Side-chain swaps in a minibinder for an FRG domain protein

The starting design was a three-helix minibinder of 63 residues, set against a largely helical face of an FRG domain-containing protein from Vibrionaceae. All structures and effects on binding described here were computed, and none has been tested by experiment.

Target sequence: MTKEIIVKNIPDYLSEILNLVNEWDLGHGDIWFRGVCSEKMNLLPGVKWRNIDIGNEESLISSFLIHSKSLSEDNTQCPWQLYSLMQHYGLPTRLLDWSKSPLVAAYFALEADNEEDRIVWVMDPFSLNELSTDYRGVFVPYIDLNEEVNIDCYLPRILRKDNNVNMQAFPIAIEPPYTNKRILAQQGCFTVHGSKDESIDVQFDRHSCDKITKIKFCKDSIGELRKDLNSLGVTVSSIYQDLNSLSKQLVEHHKFT

Starting binder: MRRFPPSPEEKARGLESFWRLFWGGADPEVAREALDILSALFDGEISQEEFAERLRELIRRNR

In silico complex, binder last:
Amino acid sequence: MTKEIIVKNIPDYLSEILNLVNEWDLGHGDIWFRGVCSEKMNLLPGVKWRNIDIGNEESLISSFLIHSKSLSEDNTQCPWQLYSLMQHYGLPTRLLDWSKSPLVAAYFALEADNEEDRIVWVMDPFSLNELSTDYRGVFVPYIDLNEEVNIDCYLPRILRKDNNVNMQAFPIAIEPPYTNKRILAQQGCFTVHGSKDESIDVQFDRHSCDKITKIKFCKDSIGELRKDLNSLGVTVSSIYQDLNSLSKQLVEHHKFT
Amino acid sequence: MRRFPPSPEEKARGLESFWRLFWGGADPEVAREALDILSALFDGEISQEEFAERLRELIRRNR
Repeated sequence: MTKEIIVKNIPDYLSEILNLVNEWDLGHGDIWFRGVCSEKMNLLPGVKWRNIDIGNEESLISSFLIHSKSLSEDNTQCPWQLYSLMQHYGLPTRLLDWSKSPLVAAYFALEADNEEDRIVWVMDPFSLNELSTDYRGVFVPYIDLNEEVNIDCYLPRILRKDNNVNMQAFPIAIEPPYTNKRILAQQGCFTVHGSKDESIDVQFDRHSCDKITKIKFCKDSIGELRKDLNSLGVTVSSIYQDLNSLSKQLVEHHKFT
Repeated sequence: MRRFPPSPEEKARGLESFWRLFWGGADPEVAREALDILSALFDGEISQEEFAERLRELIRRNR
């Protein structure tokens, strides 16, 4: 079963992450995090846990493509950037968001006000790709120099150039190339699921690979963990960087809720 | 065992990873002090136990 680490404050959380980076022999910026507000939330993307079939996914993509050209001045040319944009706007996709920032992941785990233990998943993305493809590397779309793995097969058919290849079975870790002028946009990294419905943690367990870990925040510690994040400057405004986030922060300070 | 000190590139990625998106409502002095503590750890100047203790103190001062 997946290793679990329990922490009660942010300093101990960061110390455990430093331990994992050392144990897994990774660079400090090479480890990925995903915060969730419940133990019930599996490492499955939106279309998988919603049971959205291929036809319904293609319909959603078609509608998005038609409407996005009328709403956006910045027309993305890379199919991977377009697919990730759909995820950003909340459409169900086979993408699952990860962060390279442990503090961002902790914020997302603590954000909801439900009364459950919180989880930050910590993953070695190089090990994921090795398990899925035998290639130990994180893929960067558009700069496809790896002849052994064709990641375009993970794209929805409507976004592919070549529809003669079948979708691969297992998820891979991908970093989209960033070409925009937007320092305000948080550039995420993601995994993309293939045809199988297996969650990422179950895949690691099936291979007896220990390069994934759950860090648990007990529900009784949520209050102190939130105060720690705020004291470090991790706030709604710093995470979202928009006027709505600023308005929410100002209301909280002035108690107009 | 994790090697110290990290390369300049490894250090920069680590600092960015831990303190990314730090700004918005934070005191700039808190952000700077937090980065200094992490940098001292990466340079081998303090232990991981001292890293955690200095971070606790920073948090305590800014409650």

From the binder's first helix, F18 lay against target L14, L18 and P102, and W19 against target L103 and L232. Its third helix ran across target P11, L18 and L232, with salt bridges toward the far end. Below, residues belong to the binder unless marked as the target's. Each variant was made from the best design so far, called the parent, and compared with it.

The first variant was R20V/R56K/R63E. R20 had grazed target Q186 and Q187, R56 had formed a salt bridge with target D12, and R63 had paired with target E224 and D228. Predicted affinity was about the same, and the parent stayed. V20 met target A185, K56 kept its bridge, and E63 paired with target K227. With both charges on offer here, one ion pair may have replaced another.

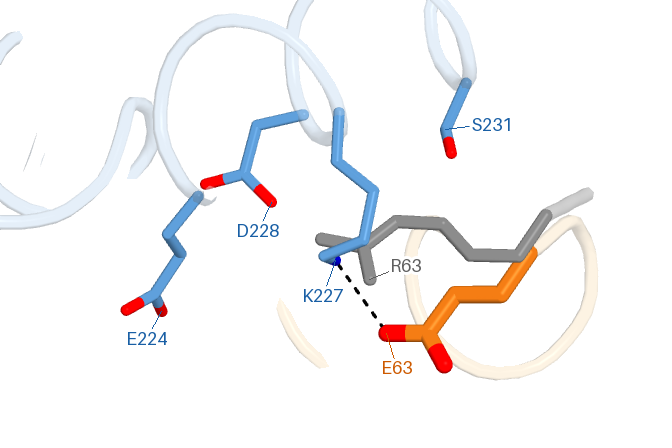
R63E beside target E224, K227, D228 and S231, with the old side chain gray, the new one orange and target residues blue. Dashes in these pictures mark polar contacts in a single prediction; a bond that most other predictions lack is treated as absent in the text.

In G24A/A52L/R63K, G24 had lacked a steady contact, A52 had brushed target P11 and S15, and R63 had held its acidic partners. The variant had lower predicted affinity and was dropped. The binder took a different pose, with the A24 backbone hydrogen-bonded to target S101 and L52 against target P11 and S15. K63 formed no salt bridge, so conserving charge did not conserve the interaction.

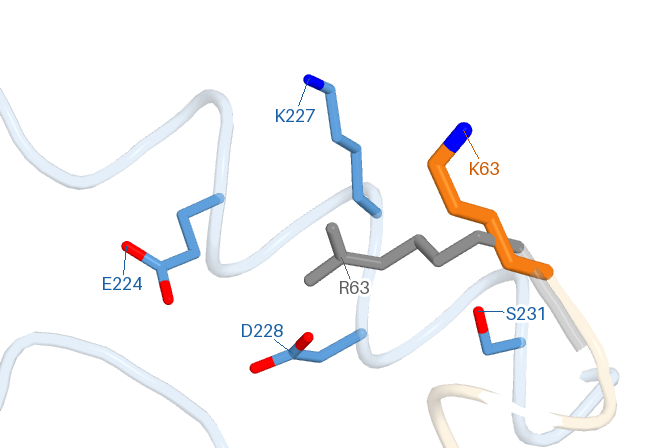
R63K near target E224, K227, D228 and S231.

W23R/G25V/I59L changed two loop residues without steady contacts, along with I59, which touched target P11, D228, S231 and L232. Predicted affinity hardly moved, so the parent remained. L59 kept the same neighbors, as suits a similar hydrophobe. In a shifted pose, V25 reached target S238 and I239 while F18 left target L14 and P102, perhaps balancing gains with losses.

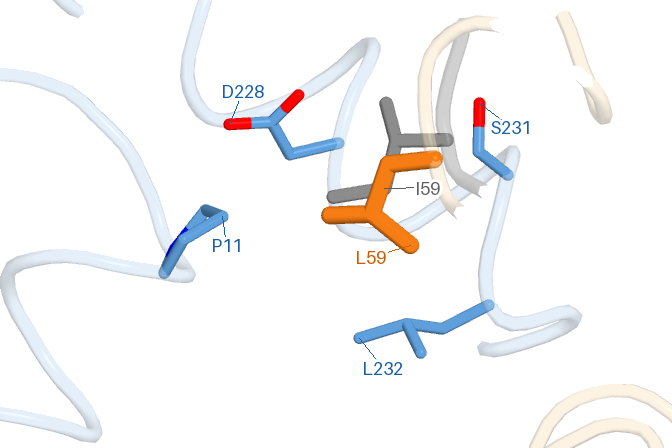
I59L among target P11, D228, S231 and L232.

F42A/Q48G/I59R replaced the ring lying against target H28, the glutamine hydrogen-bonded to target S15 and N19, and the isoleucine beside target P11 and L232. Predicted affinity came out lower, and the swaps were discarded. The binder sat differently, and neither G48 nor R59 held a steady contact. Removing two side chains and putting a charge in a nonpolar spot probably undermined the original fit.

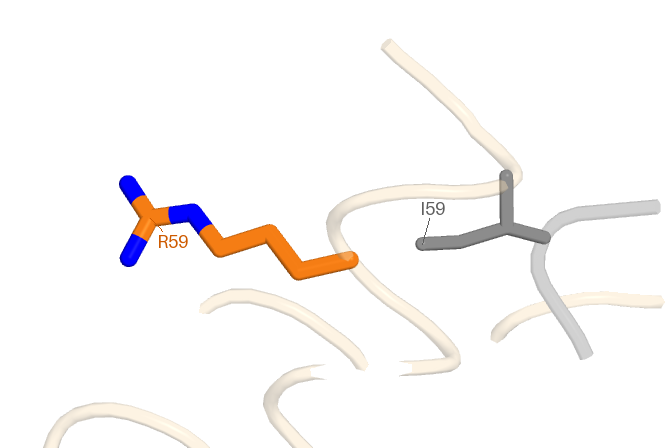
I59R, with the old binder laid onto the new pose and no target residue near enough to draw.

P6L altered a proline in the N-terminal loop that had no steady contact. Predicted affinity was much higher, and this variant became the parent. L6 rested against target H28. That contact may have helped, as may freeing the backbone from proline's ring.

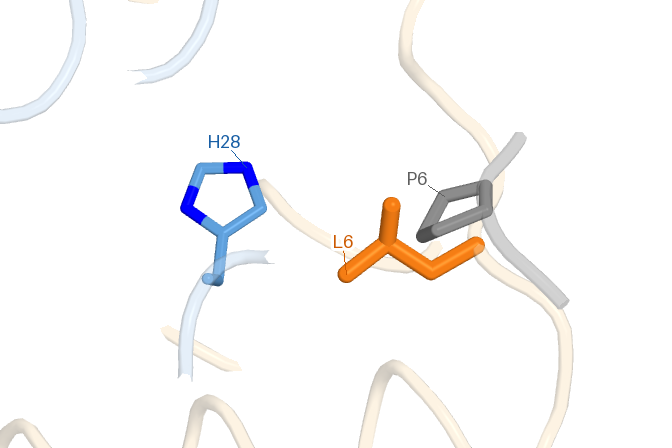
P6L beside target H28.

Next came R3N/F18D/N62H. In this parent R3 engaged target N22, D25 and L26, F18 occupied its hydrophobic patch, and N62 touched target S231. There was little change in predicted affinity, and the parent was retained. N3 and H62 made only glancing contacts, and D18 lay against target K100. The pose shifted, adding a backbone hydrogen bond between L6 and target G27, but the contacts do not readily explain why the losses cost so little.

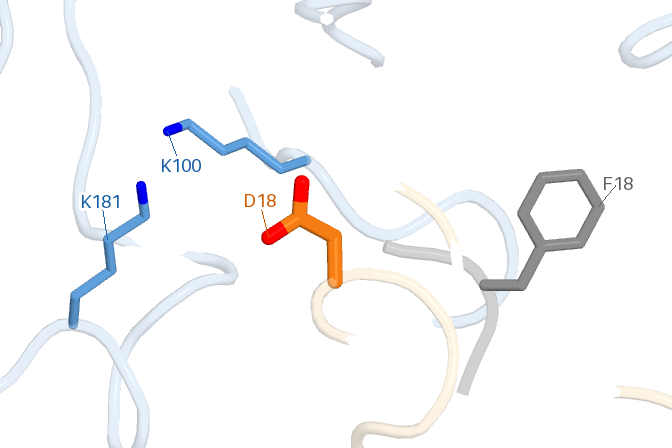
F18D with target K100 and K181, the old binder laid onto the new pose.

L6N/A12R/R20N exchanged the leucine on target H28, an alanine with no steady partner, and an arginine skimming target A185 to Q187. The result was higher predicted affinity, and all three swaps were carried forward. N20 hydrogen-bonded to the backbone of target A185, a natural role for a short amide. N6 and R12 had no steady contacts, but P5 and E10 now met target H28. Leucine was thus dispensable at position 6, although no single swap can be credited.

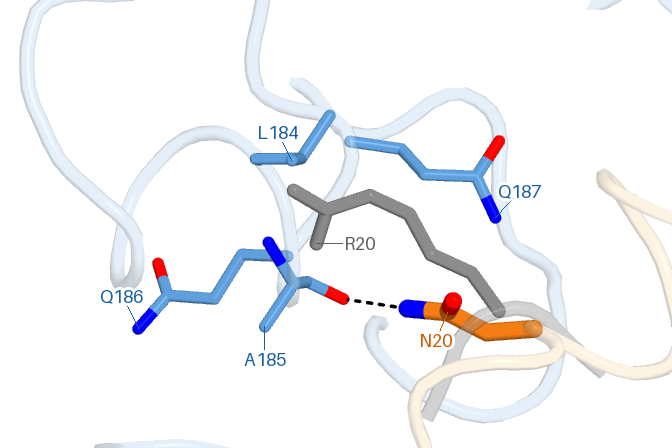
R20N beside target L184, A185, Q186 and Q187.

In R2H/A52V/N62S, R2 had grazed target N22, A52 had grazed target P11 and S15, and N62 had touched target S231 and hydrogen-bonded to it through the backbone. Predicted affinity was higher, making this the new parent. H2 settled against target L18, while V52 and S62 touched only lightly. R3 gained contact with target N22, and Q48 a further hydrogen bond to target S15. Better coverage around target L18 may explain the gain, though the swaps were not separated.

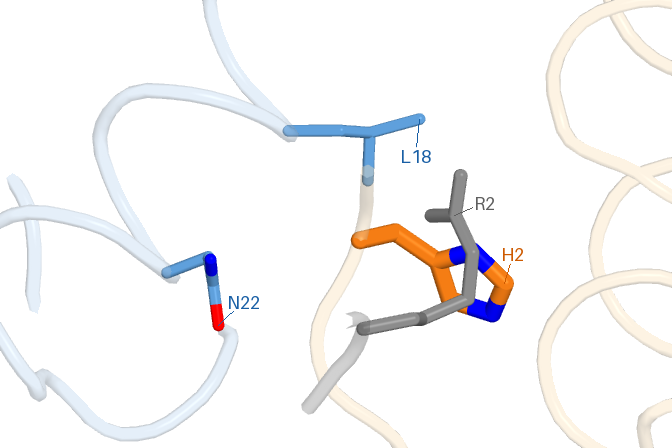
R2H near target L18 and N22.

P5V/F22A/Q48K changed the proline on target H28, the phenylalanine now lying against target L184 and A185, and the glutamine bonded to target S15 and N19. Predicted affinity was far lower, and the parent stood. In a different pose, A22 lay by target S101 and P102, and K48 only brushed target N19. Lysine cannot accept hydrogen bonds as glutamine can, and alanine covers little surface, so either loss may have contributed.

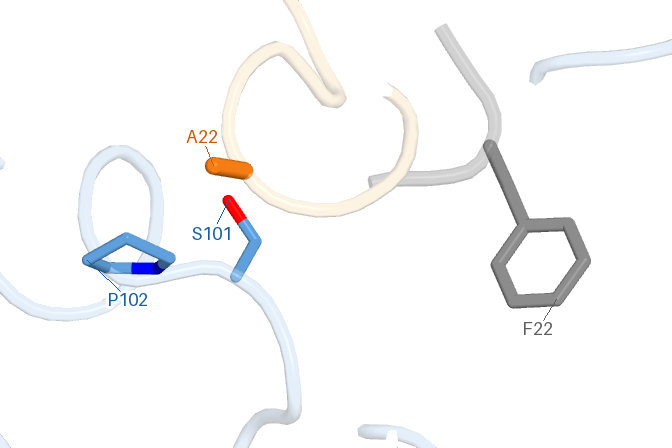
F22A with target S101 and P102, the old binder laid onto the new pose.

Before E10N/G24Y/G25T, E10 had touched target G27 and hydrogen-bonded to the backbone of target H28, while the glycines lay lightly near target S238. This variant was set aside with much lower predicted affinity. T25 reached target S238 and I239, but the pose shifted, N10 had no steady partner, and R3 lost its hold on target N22, L26 and H28. Asparagine may have been too short, or the larger loop residues may have displaced the binder.

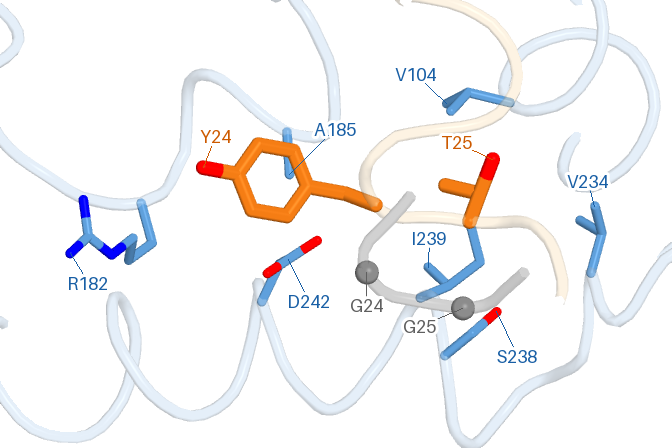
G25T and G24Y with target V104, R182, A185, V234, S238, I239 and D242, the old binder laid onto the new pose.

F18M replaced only the ring nestled among target L14, I17, L18 and P102. Far lower predicted affinity followed, and F18 was kept. The binder shifted, M18 moved to target V21, G29 and I31, and the R3 contacts were lost. A rigid ring probably held this pose better than a flexible chain. Since aspartate had been tolerated amid other swaps in an earlier parent, the need for the ring seems to depend on context.

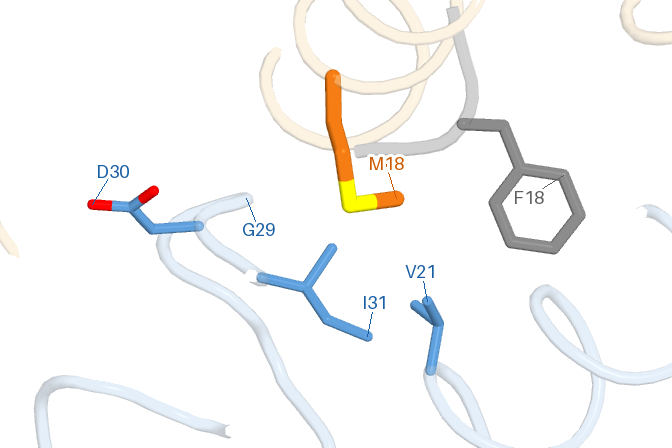
F18M with target V21, G29, D30 and I31, the old binder laid onto the new pose.

F22H/A26D/L41H put polar residues where F22 had met target L184 and A185, A26 had skimmed target L232 and G233, and L41 had touched target L18. Predicted affinity was lower, so none was adopted. H41 still reached target L18, but H22 and D26 made only faint contacts, and R3 let go as the pose shifted. These largely nonpolar surfaces may have offered polar groups little in return.

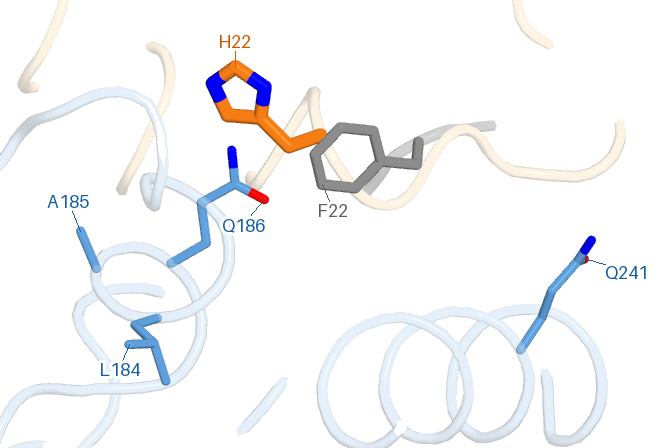
F22H with target L184, A185, Q186 and Q241.

F22M/V30T/I59L changed the same phenylalanine, a valine grazing target S231, and the isoleucine against target P11, D228 and L232. The parent was kept, as predicted affinity was much lower. No reliable pose emerged, so contacts cannot explain the result. I59L had been tolerated in another combination, which casts some suspicion on the other two swaps.

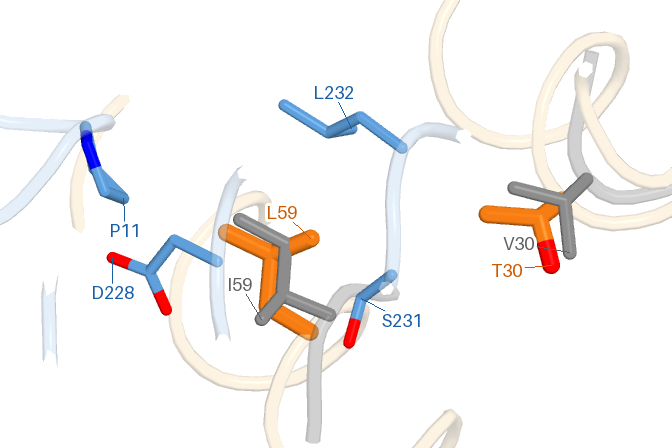
I59L and V30T with target P11, D228, S231 and L232.

In E16P/F18P/V52A, the E16 backbone had hydrogen-bonded to target Q187, F18 had filled its patch, and V52 had brushed target P11, D12 and S15. Predicted affinity ended far lower, and the variant was abandoned. The pose shifted, P16 had no steady contact, P18 merely grazed target H28 and G29, and R3 lost its grip. Proline lacks the amide hydrogen a helix needs, so the first helix was probably disturbed.

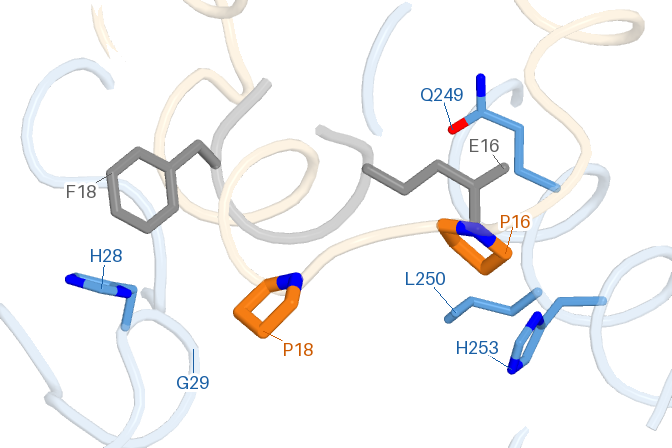
F18P and E16P with target H28, G29, Q249, L250 and H253, the old binder laid onto the new pose.

F4E put an acid in place of a ring that only brushed target H28. The swap gave much lower predicted affinity and was not kept. E4 found no steady partner, the pose shifted, and neighboring R3 lost its contacts. F4 may have helped position the loop, a role its slight target contact would not reveal.

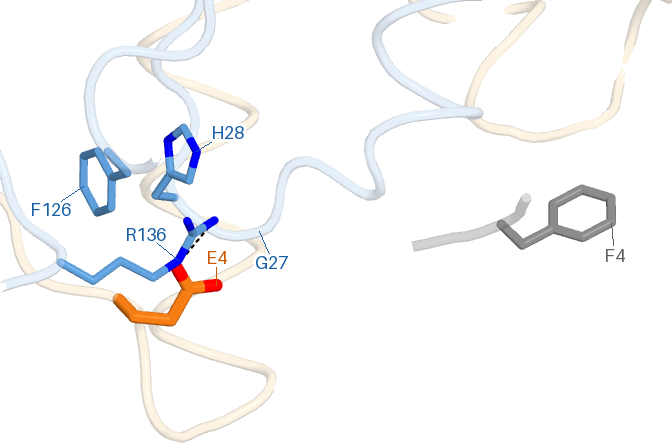
F4E with target G27, H28, F126 and R136, the old binder laid onto the new pose.

Q48E/V52A/R56L altered the third helix, where Q48 bonded to target S15 and N19, V52 touched lightly, and R56 paired with target D12. With predicted affinity far lower, the parent stayed. The helix moved elsewhere, E48 bonding to target S231, and A52 and L56 meeting target I239. Losing the amide's donor group and the salt bridge plausibly removed what had aligned it.

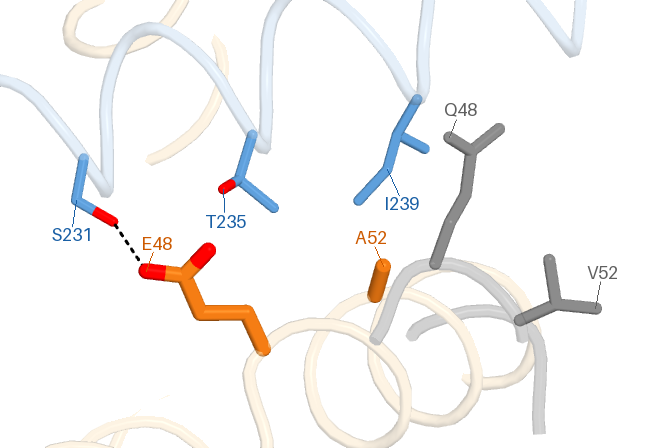
Q48E and V52A with target S231, T235 and I239, the old binder laid onto the new pose.

The best design overall was the parent formed by R2H/A52V/N62S. It differed from the start by R2H/P6N/A12R/R20N/A52V/N62S, and had a confidently modeled interface and much higher predicted affinity.

Final binder: MHRFPNSPEEKRRGLESFWNLFWGGADPEVAREALDILSALFDGEISQEEFVERLRELIRRSR

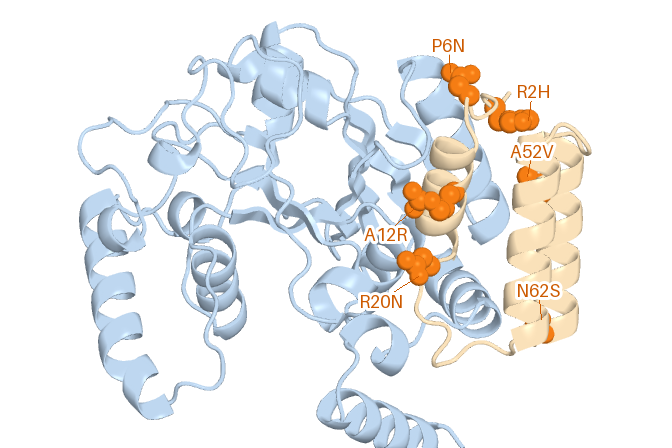
The final complex, with the target pale blue, the binder pale orange and side chains that differ from the start as orange spheres.

Against this target, the predictions favor hydrophobic cover over its P11, L14, L18, P102, L103 and L232, supplied by binder F18, W19, L41, F51, L55 and I59, with F22 against target L184 and A185. Around that core they favor an amide at position 48 for target S15 and N19, a positive charge at 56 for target D12, and R3, P5 and E10 along the target's L26 to H28 loop. Position 63 appears more forgiving. The clearest things to avoid are proline at 6, methionine at 18 and glutamate at 4. Evidence from combined swaps also argues against prolines within the first helix, replacing F22 or Q48, and placing a charge at 59.